Target: divalent cation tolerance protein from Polynucleobacter (the sequence may be one domain of it): MDSIYLLITTVASAEEAKNLAQKTVENGLAACAQVQATCHSVYKWQGKLESATEYPIHFKTNESKKCALFQFIKEQHSYDVPEIISLKLDDVDPMYATWLNAQLATK

Starting antibody Fv, VH and VL, each chain numbered sequentially: VH: EVQLVQSGAEVKKPGESLRISCKGSGYTFTNRNIEWVRQMPGKGLEWMGDIFPGVSFTNYSPSFQGHVTISADKSISTAYLQWSSLKASDTAMYYCARRSTTARRSFAYWGQGTLVTVSS VL: DIVMTQTPLSLPVTPGEPASISCKSSQSLLLSARNTNDLTWYLQKPGQSPQLLIYWASKRFSGVPDRFSGSGSGTDFTLKISRVEAEDVGVYYCQNSYEPPFTFGQGTKLEIK

Computed backbone of the complex, before any changes:
Amino acid sequence: MDSIYLLITTVASAEEAKNLAQKTVENGLAACAQVQATCHSVYKWQGKLESATEYPIHFKTNESKKCALFQFIKEQHSYDVPEIISLKLDDVDPMYATWLNAQLATK
Amino acid sequence: EVQLVQSGAEVKKPGESLRISCKGSGYTFTNRNIEWVRQMPGKGLEWMGDIFPGVSFTNYSPSFQGHVTISADKSISTAYLQWSSLKASDTAMYYCARRSTTARRSFAYWGQGTLVTVSS
Amino acid sequence: DIVMTQTPLSLPVTPGEPASISCKSSQSLLLSARNTNDLTWYLQKPGQSPQLLIYWASKRFSGVPDRFSGSGSGTDFTLKISRVEAEDVGVYYCQNSYEPPFTFGQGTKLEIK
Repeated sequence: MDSIYLLITTVASAEEAKNLAQKTVENGLAACAQVQATCHSVYKWQGKLESATEYPIHFKTNESKKCALFQFIKEQHSYDVPEIISLKLDDVDPMYATWLNAQLATK
Repeated sequence: EVQLVQSGAEVKKPGESLRISCKGSGYTFTNRNIEWVRQMPGKGLEWMGDIFPGVSFTNYSPSFQGHVTISADKSISTAYLQWSSLKASDTAMYYCARRSTTARRSFAYWGQGTLVTVSS
Repeated sequence: DIVMTQTPLSLPVTPGEPASISCKSSQSLLLSARNTNDLTWYLQKPGQSPQLLIYWASKRFSGVPDRFSGSGSGTDFTLKISRVEAEDVGVYYCQNSYEPPFTFGQGTKLEIK
């Protein structure tokens, strides 16, 4: 069974989030992409404490597509230093894993 | 060193097909968009669209959607711009470009251009 | 689509004198989450491909002389050349780098008088 990953990015608008979620699934890079509710992000940027409203996106993918998905998100992203992180999933329901891998097995 | 090398100048008649090319080297071709830019004689620059070659994902400017086809062959690190039926108004210089690593969505690397002339 | 409007379209200058080019966008190019103004300037010298000059409205690209400076925010942007040299002749373009389609201004042709 191919390892399954959760990738997370954040974007600045609902339109960008929806578009990125749709394009990653349509191009066989993610089996599922879920646009989350907005978050209030707090961070230091260029020496100042900043805050922003952002749109998190959760992608489910597998080992064979993970690197391509990462590079696609990075290239299409509007941010100069985007959050793009991945988590390897310890446990995945076998029927969900089967479905996910079937979605990503196409060219 | 990142390089984009385009195919040579073309002289065509209206109604003919044409495919011009842009070969990228010095970077991982599949991980970066290739942008296409038109410059009509004596006119400014126009963004036509781009491709992410890793999955052949294309974006088109609305002005060019349905008028050209952007594609890539990742096995030879080459992007293409293609017309099925050329018009005299397609006479222009065509550039390919690649985005900066630092200044995202700014075009830091440019091909030398391909002049396409369409005349009866 | 974001419309980019440059003024002037033709700019004759005397060598050694300053030059200023205005670019206005039909909507804000400020990406608030990163506080960047996603506006890019290019120079196309005669017979050459465009070259990147300024990104994020005000940052000089590598190798660009410090006589070039960019400023502005939101919808109003300016490119300045403090002392024009003969090698600065060509057409200057601003570009929307905020969102596709990545539209360009009409260009400003800078010429030596």

All structures and outcomes below were computed with a model, and none has been confirmed by experiment.

## Design 1: VH T101E and T102I

Together, these two CDR-H3 mutations were predicted to help binding, and the design became the current lead. Neither threonine had a lasting contact with the target. Glu101 still had none, and Ile102 only reached the edge of the target's Asp80. Around them, VH Arg104 gained a backbone H-bond to Asp80 and VL Trp56 an H-bond to the same residue, although VL Asp38 now sat near it with like charge. The new contacts with Asp80 may account for the gain, but the two mutations cannot be separated.

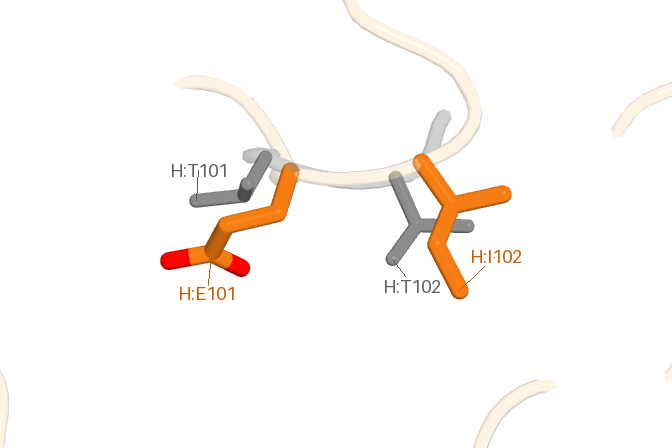
VH T102I and T101E, with the old side chains in gray and the new ones in orange; no target residue, which would be blue, is close enough to be drawn. In every panel, a dashed line is a polar contact in that particular model; a bond that most other predictions lack is treated as absent in the text.

## Design 2: VH N31L and F52K

The expected effect on affinity was strongly detrimental, and the lead was kept. In the lead, Asn31 (CDR-H1) lay against the target's Gln71, while Phe52 (CDR-H2) covered Gln71, Phe72 and Glu75. The variant had no reliably predicted interface, so its new contacts cannot be read. One plausible reason is that lysine replaced an aromatic ring that had rested on Phe72.

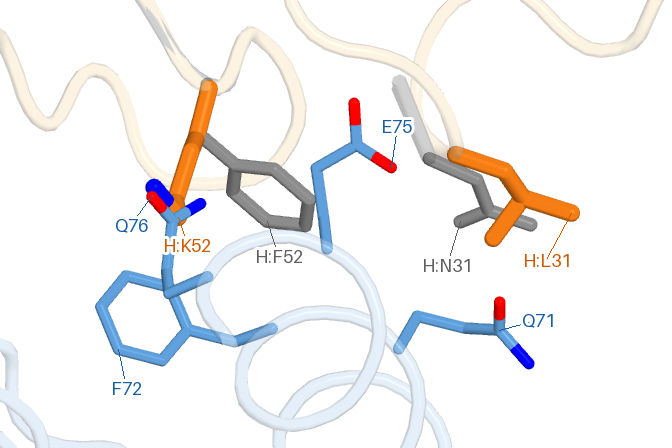
VH F52K and N31L, laid onto the earlier design's pose, near target Gln71, Phe72, Glu75 and Gln76.

## Design 3: VH I102L and R105P

For this CDR-H3 pair, binding was expected to be much weaker than the current lead's, which stayed in place. Leu102 kept the same marginal contact with the target's Asp80 as Ile102. Arg105 had used its side chain to H-bond the backbone of Gln76 and had also touched Ser78; Pro105 held neither. VL Trp56 also lost its H-bond to Asp80. Proline has no polar side chain to replace arginine's H-bond, which probably contributed.

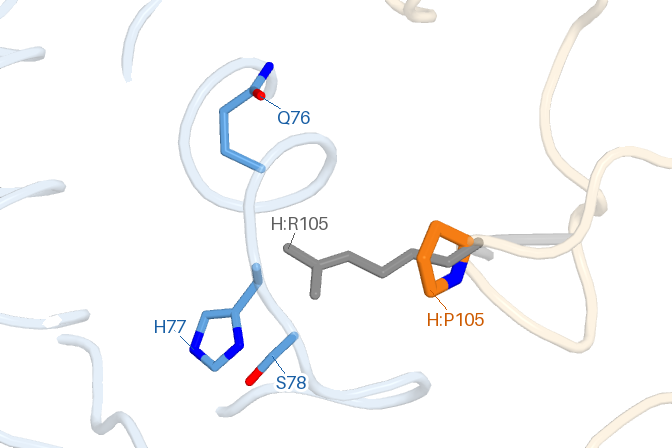
VH R105P near target Gln76, His77 and Ser78.

## Design 4: VH F52Y and VL A33G

Against the target, this variant was predicted to perform on par with the current lead, which was retained. Tyr52 (CDR-H2) gave up contact with the target's Gln71 but still lay against Phe72 and Glu75, and its side chain gained an H-bond to the backbone of Phe72. In CDR-L1, Gly33 kept the backbone H-bond to Tyr43 but lost Ala33's contact with Tyr79. Tyrosine keeps the aromatic ring, which may be why the change at 52 was tolerated.

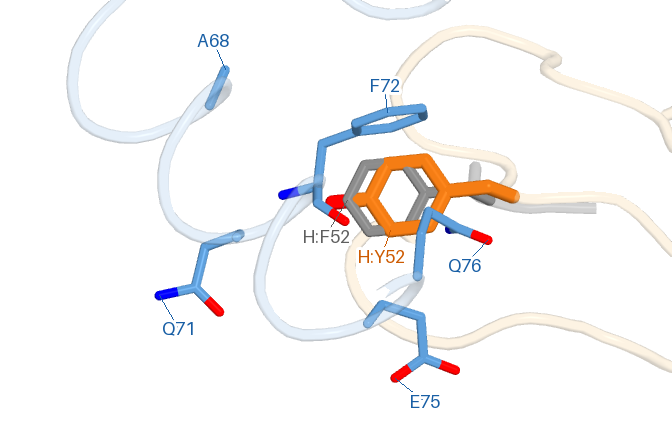
VH F52Y near target Ala68, Gln71, Phe72, Glu75 and Gln76.

## Design 5: VH N33T and A103N

This pair seemed to hurt binding badly in the model, and the lead did not change. Asn33 (CDR-H1) had made a backbone H-bond to the target's Glu75, lain against that residue and H-bonded Gln76. Thr33 kept the backbone bond and added a side-chain one to Glu75, but lost Gln76. In CDR-H3, Asn103 gained an H-bond to Asp80, while VH Arg104 lost its salt bridge with Glu75. That lost charge pairing may have outweighed the new H-bonds.

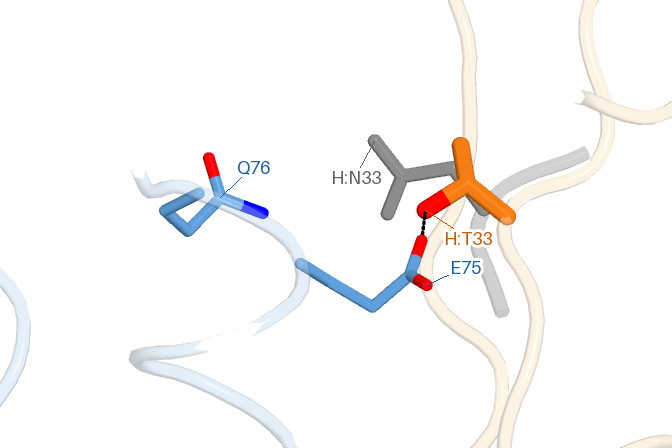
VH N33T near target Glu75 and Gln76.

## Design 6: VH R32N and VL R34I

A large detrimental effect on affinity was predicted, and the lead stood. Arg32 (CDR-H1) had formed a salt bridge with the target's Glu75. Arg34 (CDR-L1) had paired with Glu54, made a backbone H-bond to Trp45 and lain against Trp45 and Tyr79. The variant's interface could not be placed with confidence. Both mutations removed a positive charge facing an acidic residue, a likely reason for the loss.

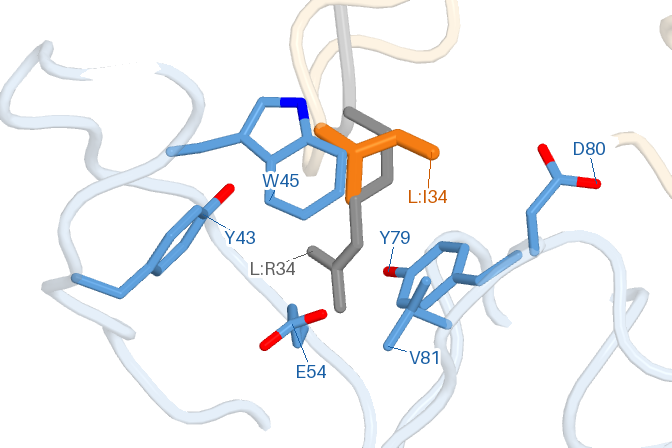
VL R34I near target Tyr43, Trp45, Glu54, Tyr79, Asp80 and Val81.

## Design 7: VH R99K and VL D38K

Binding was expected to be stronger than the current lead's, and this design replaced it. Lys99 (CDR-H3) only grazed the target's Glu75, whereas Arg99 had H-bonded its backbone. In CDR-L1, Asp38 had sat near Asp80 with like charge; Lys38 formed a salt bridge with Asp80 and an H-bond to the backbone of Ser78. Replacing repulsion with attraction at 38 is the likelier source of the gain, though the mutations were not tested apart.

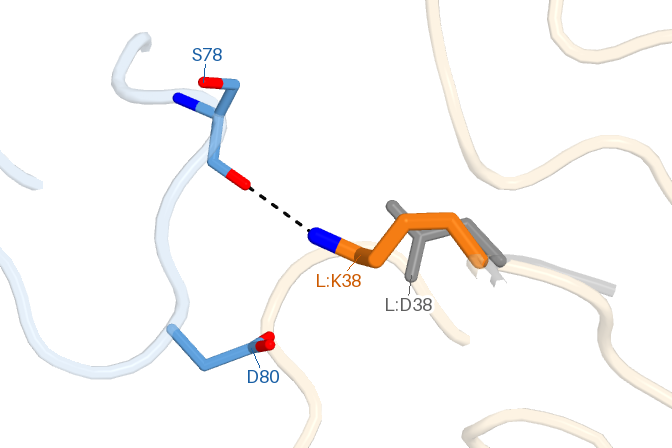
VL D38K near target Ser78 and Asp80.

## Design 8: VH N33E and VL N35Y

Against the target, this variant was predicted to perform far worse than the current lead, which was kept. Glu33 (CDR-H1) retained the backbone H-bond to the target's Glu75 and gained one to Gln76, but brought a like charge close to Glu75. In CDR-L1, Tyr35 made new contact with Glu50 and H-bonded the backbone of Ser51. Repulsion between the two glutamates may explain the result despite these additions.

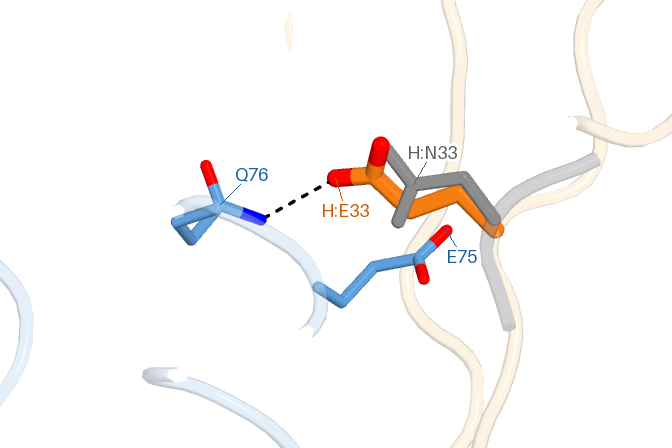
VH N33E near target Glu75 and Gln76.

## Design 9: VL L31P and R34F

These CDR-L1 mutations seemed to hurt binding in the prediction, so the lead remained. Leu31 had rested on the target's Tyr79; Pro31 had no lasting contact. Phe34 lay against Tyr43, Trp45 and Tyr79, but lost Arg34's salt bridge with Glu54 and its backbone H-bond to Trp45. An aromatic ring suits these neighbors yet cannot answer Glu54's charge, which may be why the added packing did not compensate.

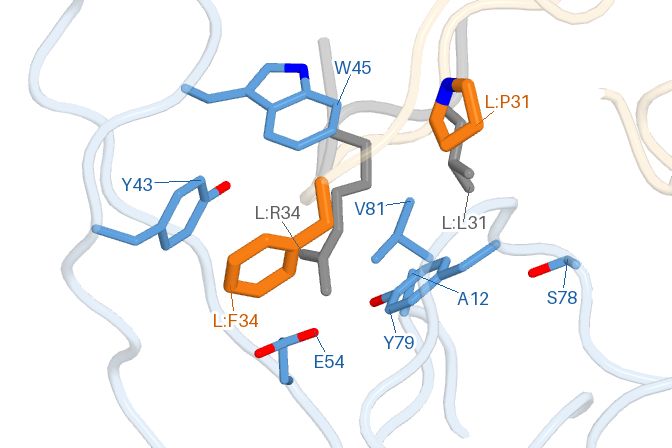
VL R34F and L31P near target Ala12, Tyr43, Trp45, Glu54, Ser78, Tyr79 and Val81.

## Design 10: VH N31L and R32H

The predicted effect on affinity was strongly detrimental, and the lead was unchanged. Both residues are in CDR-H1. Leu31 still lay against the target's Gln71, as Asn31 had. His32, however, only skimmed Glu75, where Arg32 had made close contact and a salt bridge. The lost charge pairing at 32 is the clearer explanation, although the change at 31 cannot be excluded.

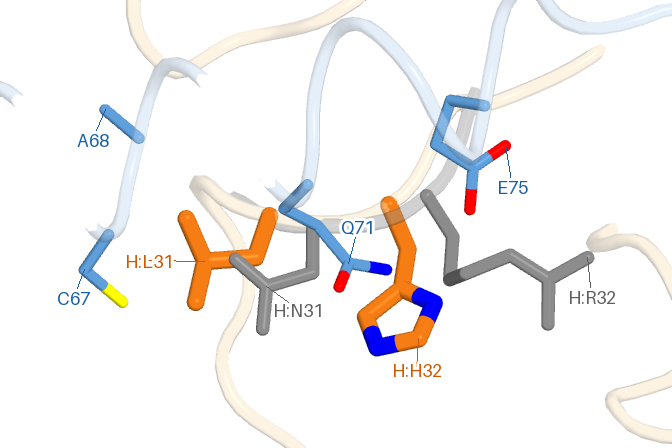
VH N31L and R32H near target Cys67, Ala68, Gln71 and Glu75.

## Design 11: VH I102L and R105F

For this CDR-H3 variant, binding was expected to be much weaker than the current lead's, and the lead was retained. Leu102 again matched isoleucine's slight contact with the target's Asp80. Phe105 still lay against Ser78 but lost the side-chain H-bond that Arg105 had made to the backbone of Gln76. The missing polar contact is a reasonable explanation, since phenylalanine cannot form it.

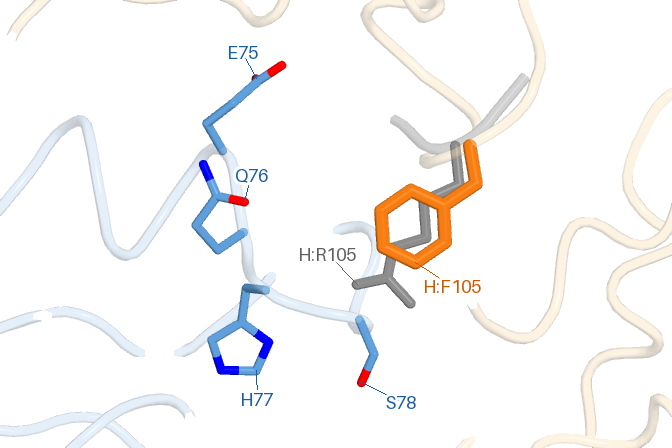
VH R105F near target Glu75, Gln76, His77 and Ser78.

## Design 12: VH R32Y and F52Y

Against the target, this variant was predicted to perform worse than the current lead, which stayed in place. Tyr32 (CDR-H1) still covered the target's Glu75 but without Arg32's salt bridge. Tyr52 (CDR-H2) lost Gln71 and H-bonded the backbone of Phe72, as in the earlier F52Y design. VH Lys99 gained a salt bridge with Glu75, which evidently did not make up the difference. The lost charge at 32 may be the main cost.

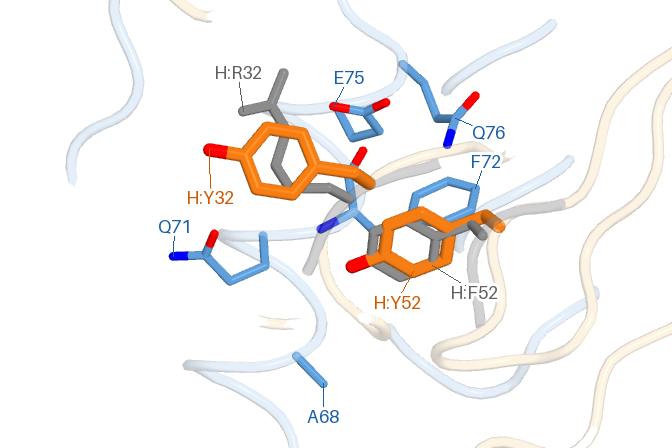
VH F52Y and R32Y near target Ala68, Gln71, Phe72, Glu75 and Gln76.

## Design 13: VH I102F and VL R34I

The model's verdict was that this pair seemed to hurt binding, and the lead was kept. Phe102 (CDR-H3) made no more of the target's Asp80 than Ile102 had. Ile34 (CDR-L1) touched only Tyr79, losing the backbone H-bond to Trp45, the contact with Trp45 and the salt bridge with Glu54. An uncharged isoleucine cannot pair with Glu54, a probable part of the loss.

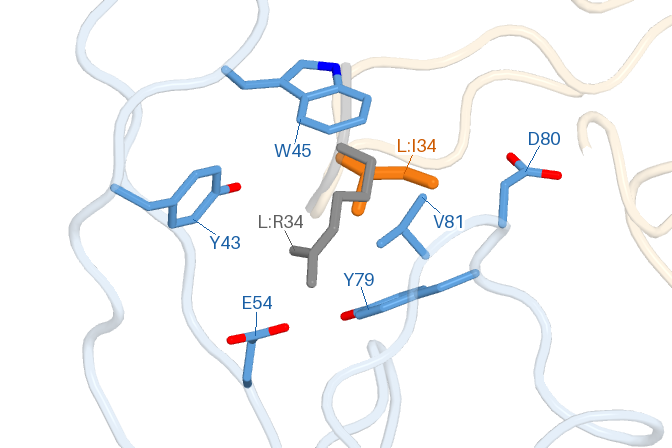
VL R34I near target Tyr43, Trp45, Glu54, Tyr79, Asp80 and Val81.

## Design 14: VH I102Y and R104D

A large detrimental effect on affinity was expected from these CDR-H3 mutations, and the lead held. Tyr102 brushed the target's Tyr79 and Asp80. Arg104 had formed a salt bridge with Glu75, a backbone H-bond to Asp80 and contacts with Lys74 and Asp80; Asp104 kept none of them. VL Lys38 and Trp56 also lost their bonds to Asp80. An acidic residue is poorly suited to a site beside Glu75 and Asp80, which probably explains much of the damage.

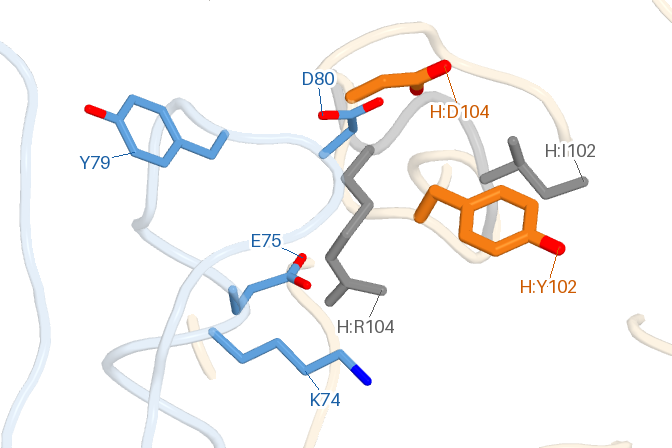
VH R104D and I102Y near target Lys74, Glu75, Tyr79 and Asp80.

## Design 15: VH F57Y and VL K38N

Binding was expected to be weaker than the current lead's, and the lead did not change. Tyr57 (CDR-H2) still lay against the target's Lys23, Phe72 and Gln76 but lost Asn27. In CDR-L1, Asn38 came only marginally near Asp80, without Lys38's salt bridge or its H-bond to the backbone of Ser78. The lost charge at 38 may matter more than the modest change at 57.

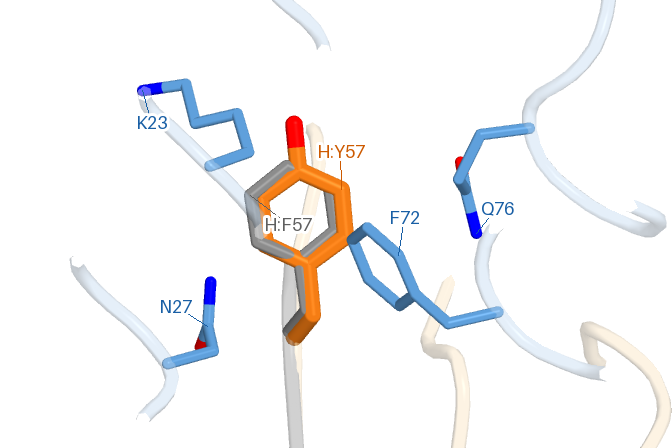
VH F57Y near target Lys23, Asn27, Phe72 and Gln76.

## Design 16: VH F57D and VL F61A

Against the target, this variant was predicted to perform better than the current lead, and it took over that role. Asp57 (CDR-H2) lost Phe57's contact with the target's Gln76 but gained a salt bridge with Lys23 and an H-bond to Asn27. VH Asn59 also H-bonded Lys23. Position 61 (CDR-L2) had no lasting target contact before or after. The new charge pairing with Lys23 is the likely source of the gain.

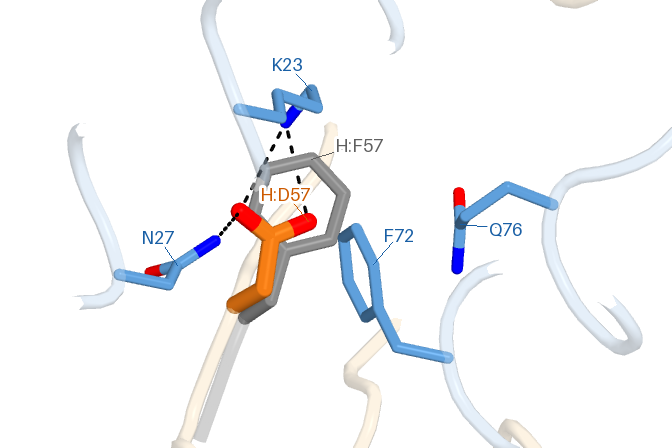
VH F57D near target Lys23, Asn27, Phe72 and Gln76.

## Design 17: VH R32Y and F52L

This pair seemed to hurt binding severely in the model, so the lead stood. Tyr32 (CDR-H1) merely grazed the target's Glu75, without Arg32's salt bridge. Leu52 (CDR-H2) still touched Phe72 and Glu75 but not Gln71. VH Lys99 again gained a salt bridge with Glu75. Losing both the charge at 32 and the aromatic ring at 52 may explain the result, but their shares are unknown.

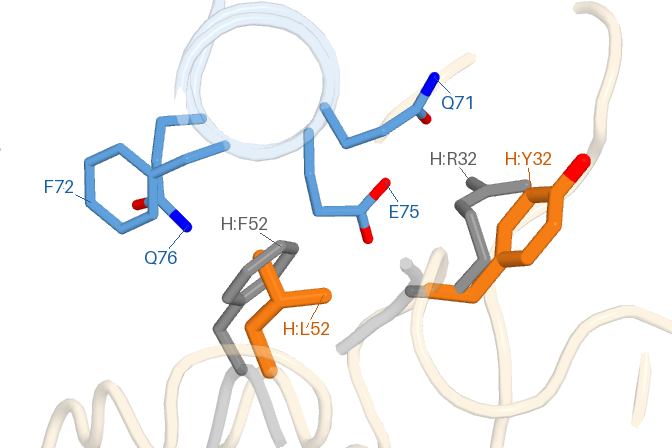
VH F52L and R32Y near target Gln71, Phe72, Glu75 and Gln76.

## Design 18: VH N31G and V55S

The predicted effect on affinity was detrimental, and the lead was kept. Gly31 (CDR-H1) had only marginal contact with the target's Gln71 and Glu75, where Asn31 had lain against Gln71. In CDR-H2, Val55 had covered Asn27, Leu29 and Phe72; Ser55 touched only Asn27. Serine is smaller and more polar, so it probably suits the hydrophobic Leu29 and Phe72 less well.

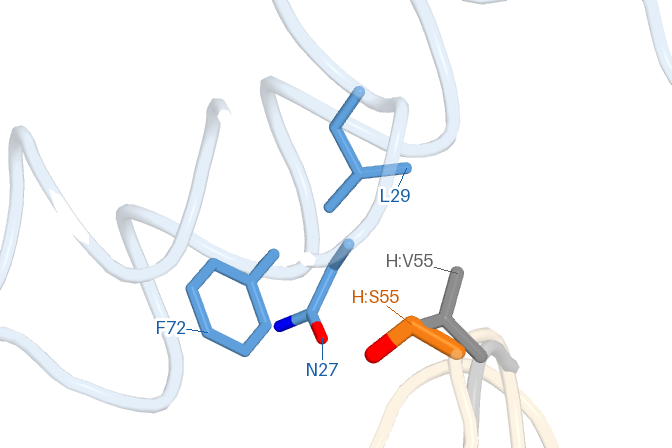
VH V55S near target Asn27, Leu29 and Phe72.

## Final design

The best design overall was the one that introduced VH F57D and VL F61A. It also carried VH R99K, T101E and T102I and VL D38K, and its predicted binding was far stronger than the starting antibody's.

Final design, VH and VL: VH: EVQLVQSGAEVKKPGESLRISCKGSGYTFTNRNIEWVRQMPGKGLEWMGDIFPGVSDTNYSPSFQGHVTISADKSISTAYLQWSSLKASDTAMYYCARKSEIARRSFAYWGQGTLVTVSS VL: DIVMTQTPLSLPVTPGEPASISCKSSQSLLLSARNTNKLTWYLQKPGQSPQLLIYWASKRASGVPDRFSGSGSGTDFTLKISRVEAEDVGVYYCQNSYEPPFTFGQGTKLEIK

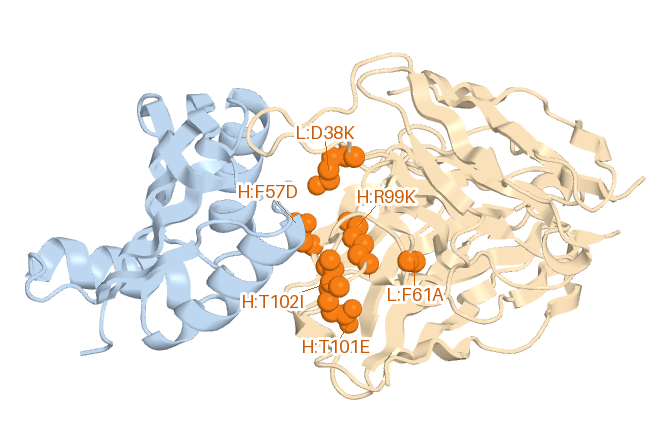
The whole final complex, with the target in pale blue, the binder in pale orange and the side chains that differ from the start shown as orange spheres.

## What this target wants from a binder

The predictions favor positive side chains around the target's acidic residues: arginine at VH 32 and 104 for Glu75, arginine at VL 34 for Glu54, and lysine at VL 38 for Asp80. Every replacement tried at VH 32 and VL 34 came out weaker, though always alongside a second mutation. Arginine at VH 105 is also favored, for its H-bond to the backbone of Gln76.

Near Lys23 the preference reverses, with aspartate favored at VH 57. At VH 52 an aromatic residue looks best: tyrosine was tolerated once, while the pairs containing lysine or leucine fared much worse. Valine at VH 55 suits Leu29 and Phe72, and asparagine at VH 33 suits Glu75 and Gln76. Asparagine at VH 31 is supported less firmly.

The predictions advise against acidic side chains close to Glu75 or Asp80, and against giving up a charge pairing for extra packing. Because the mutations came in pairs, these preferences remain inferences.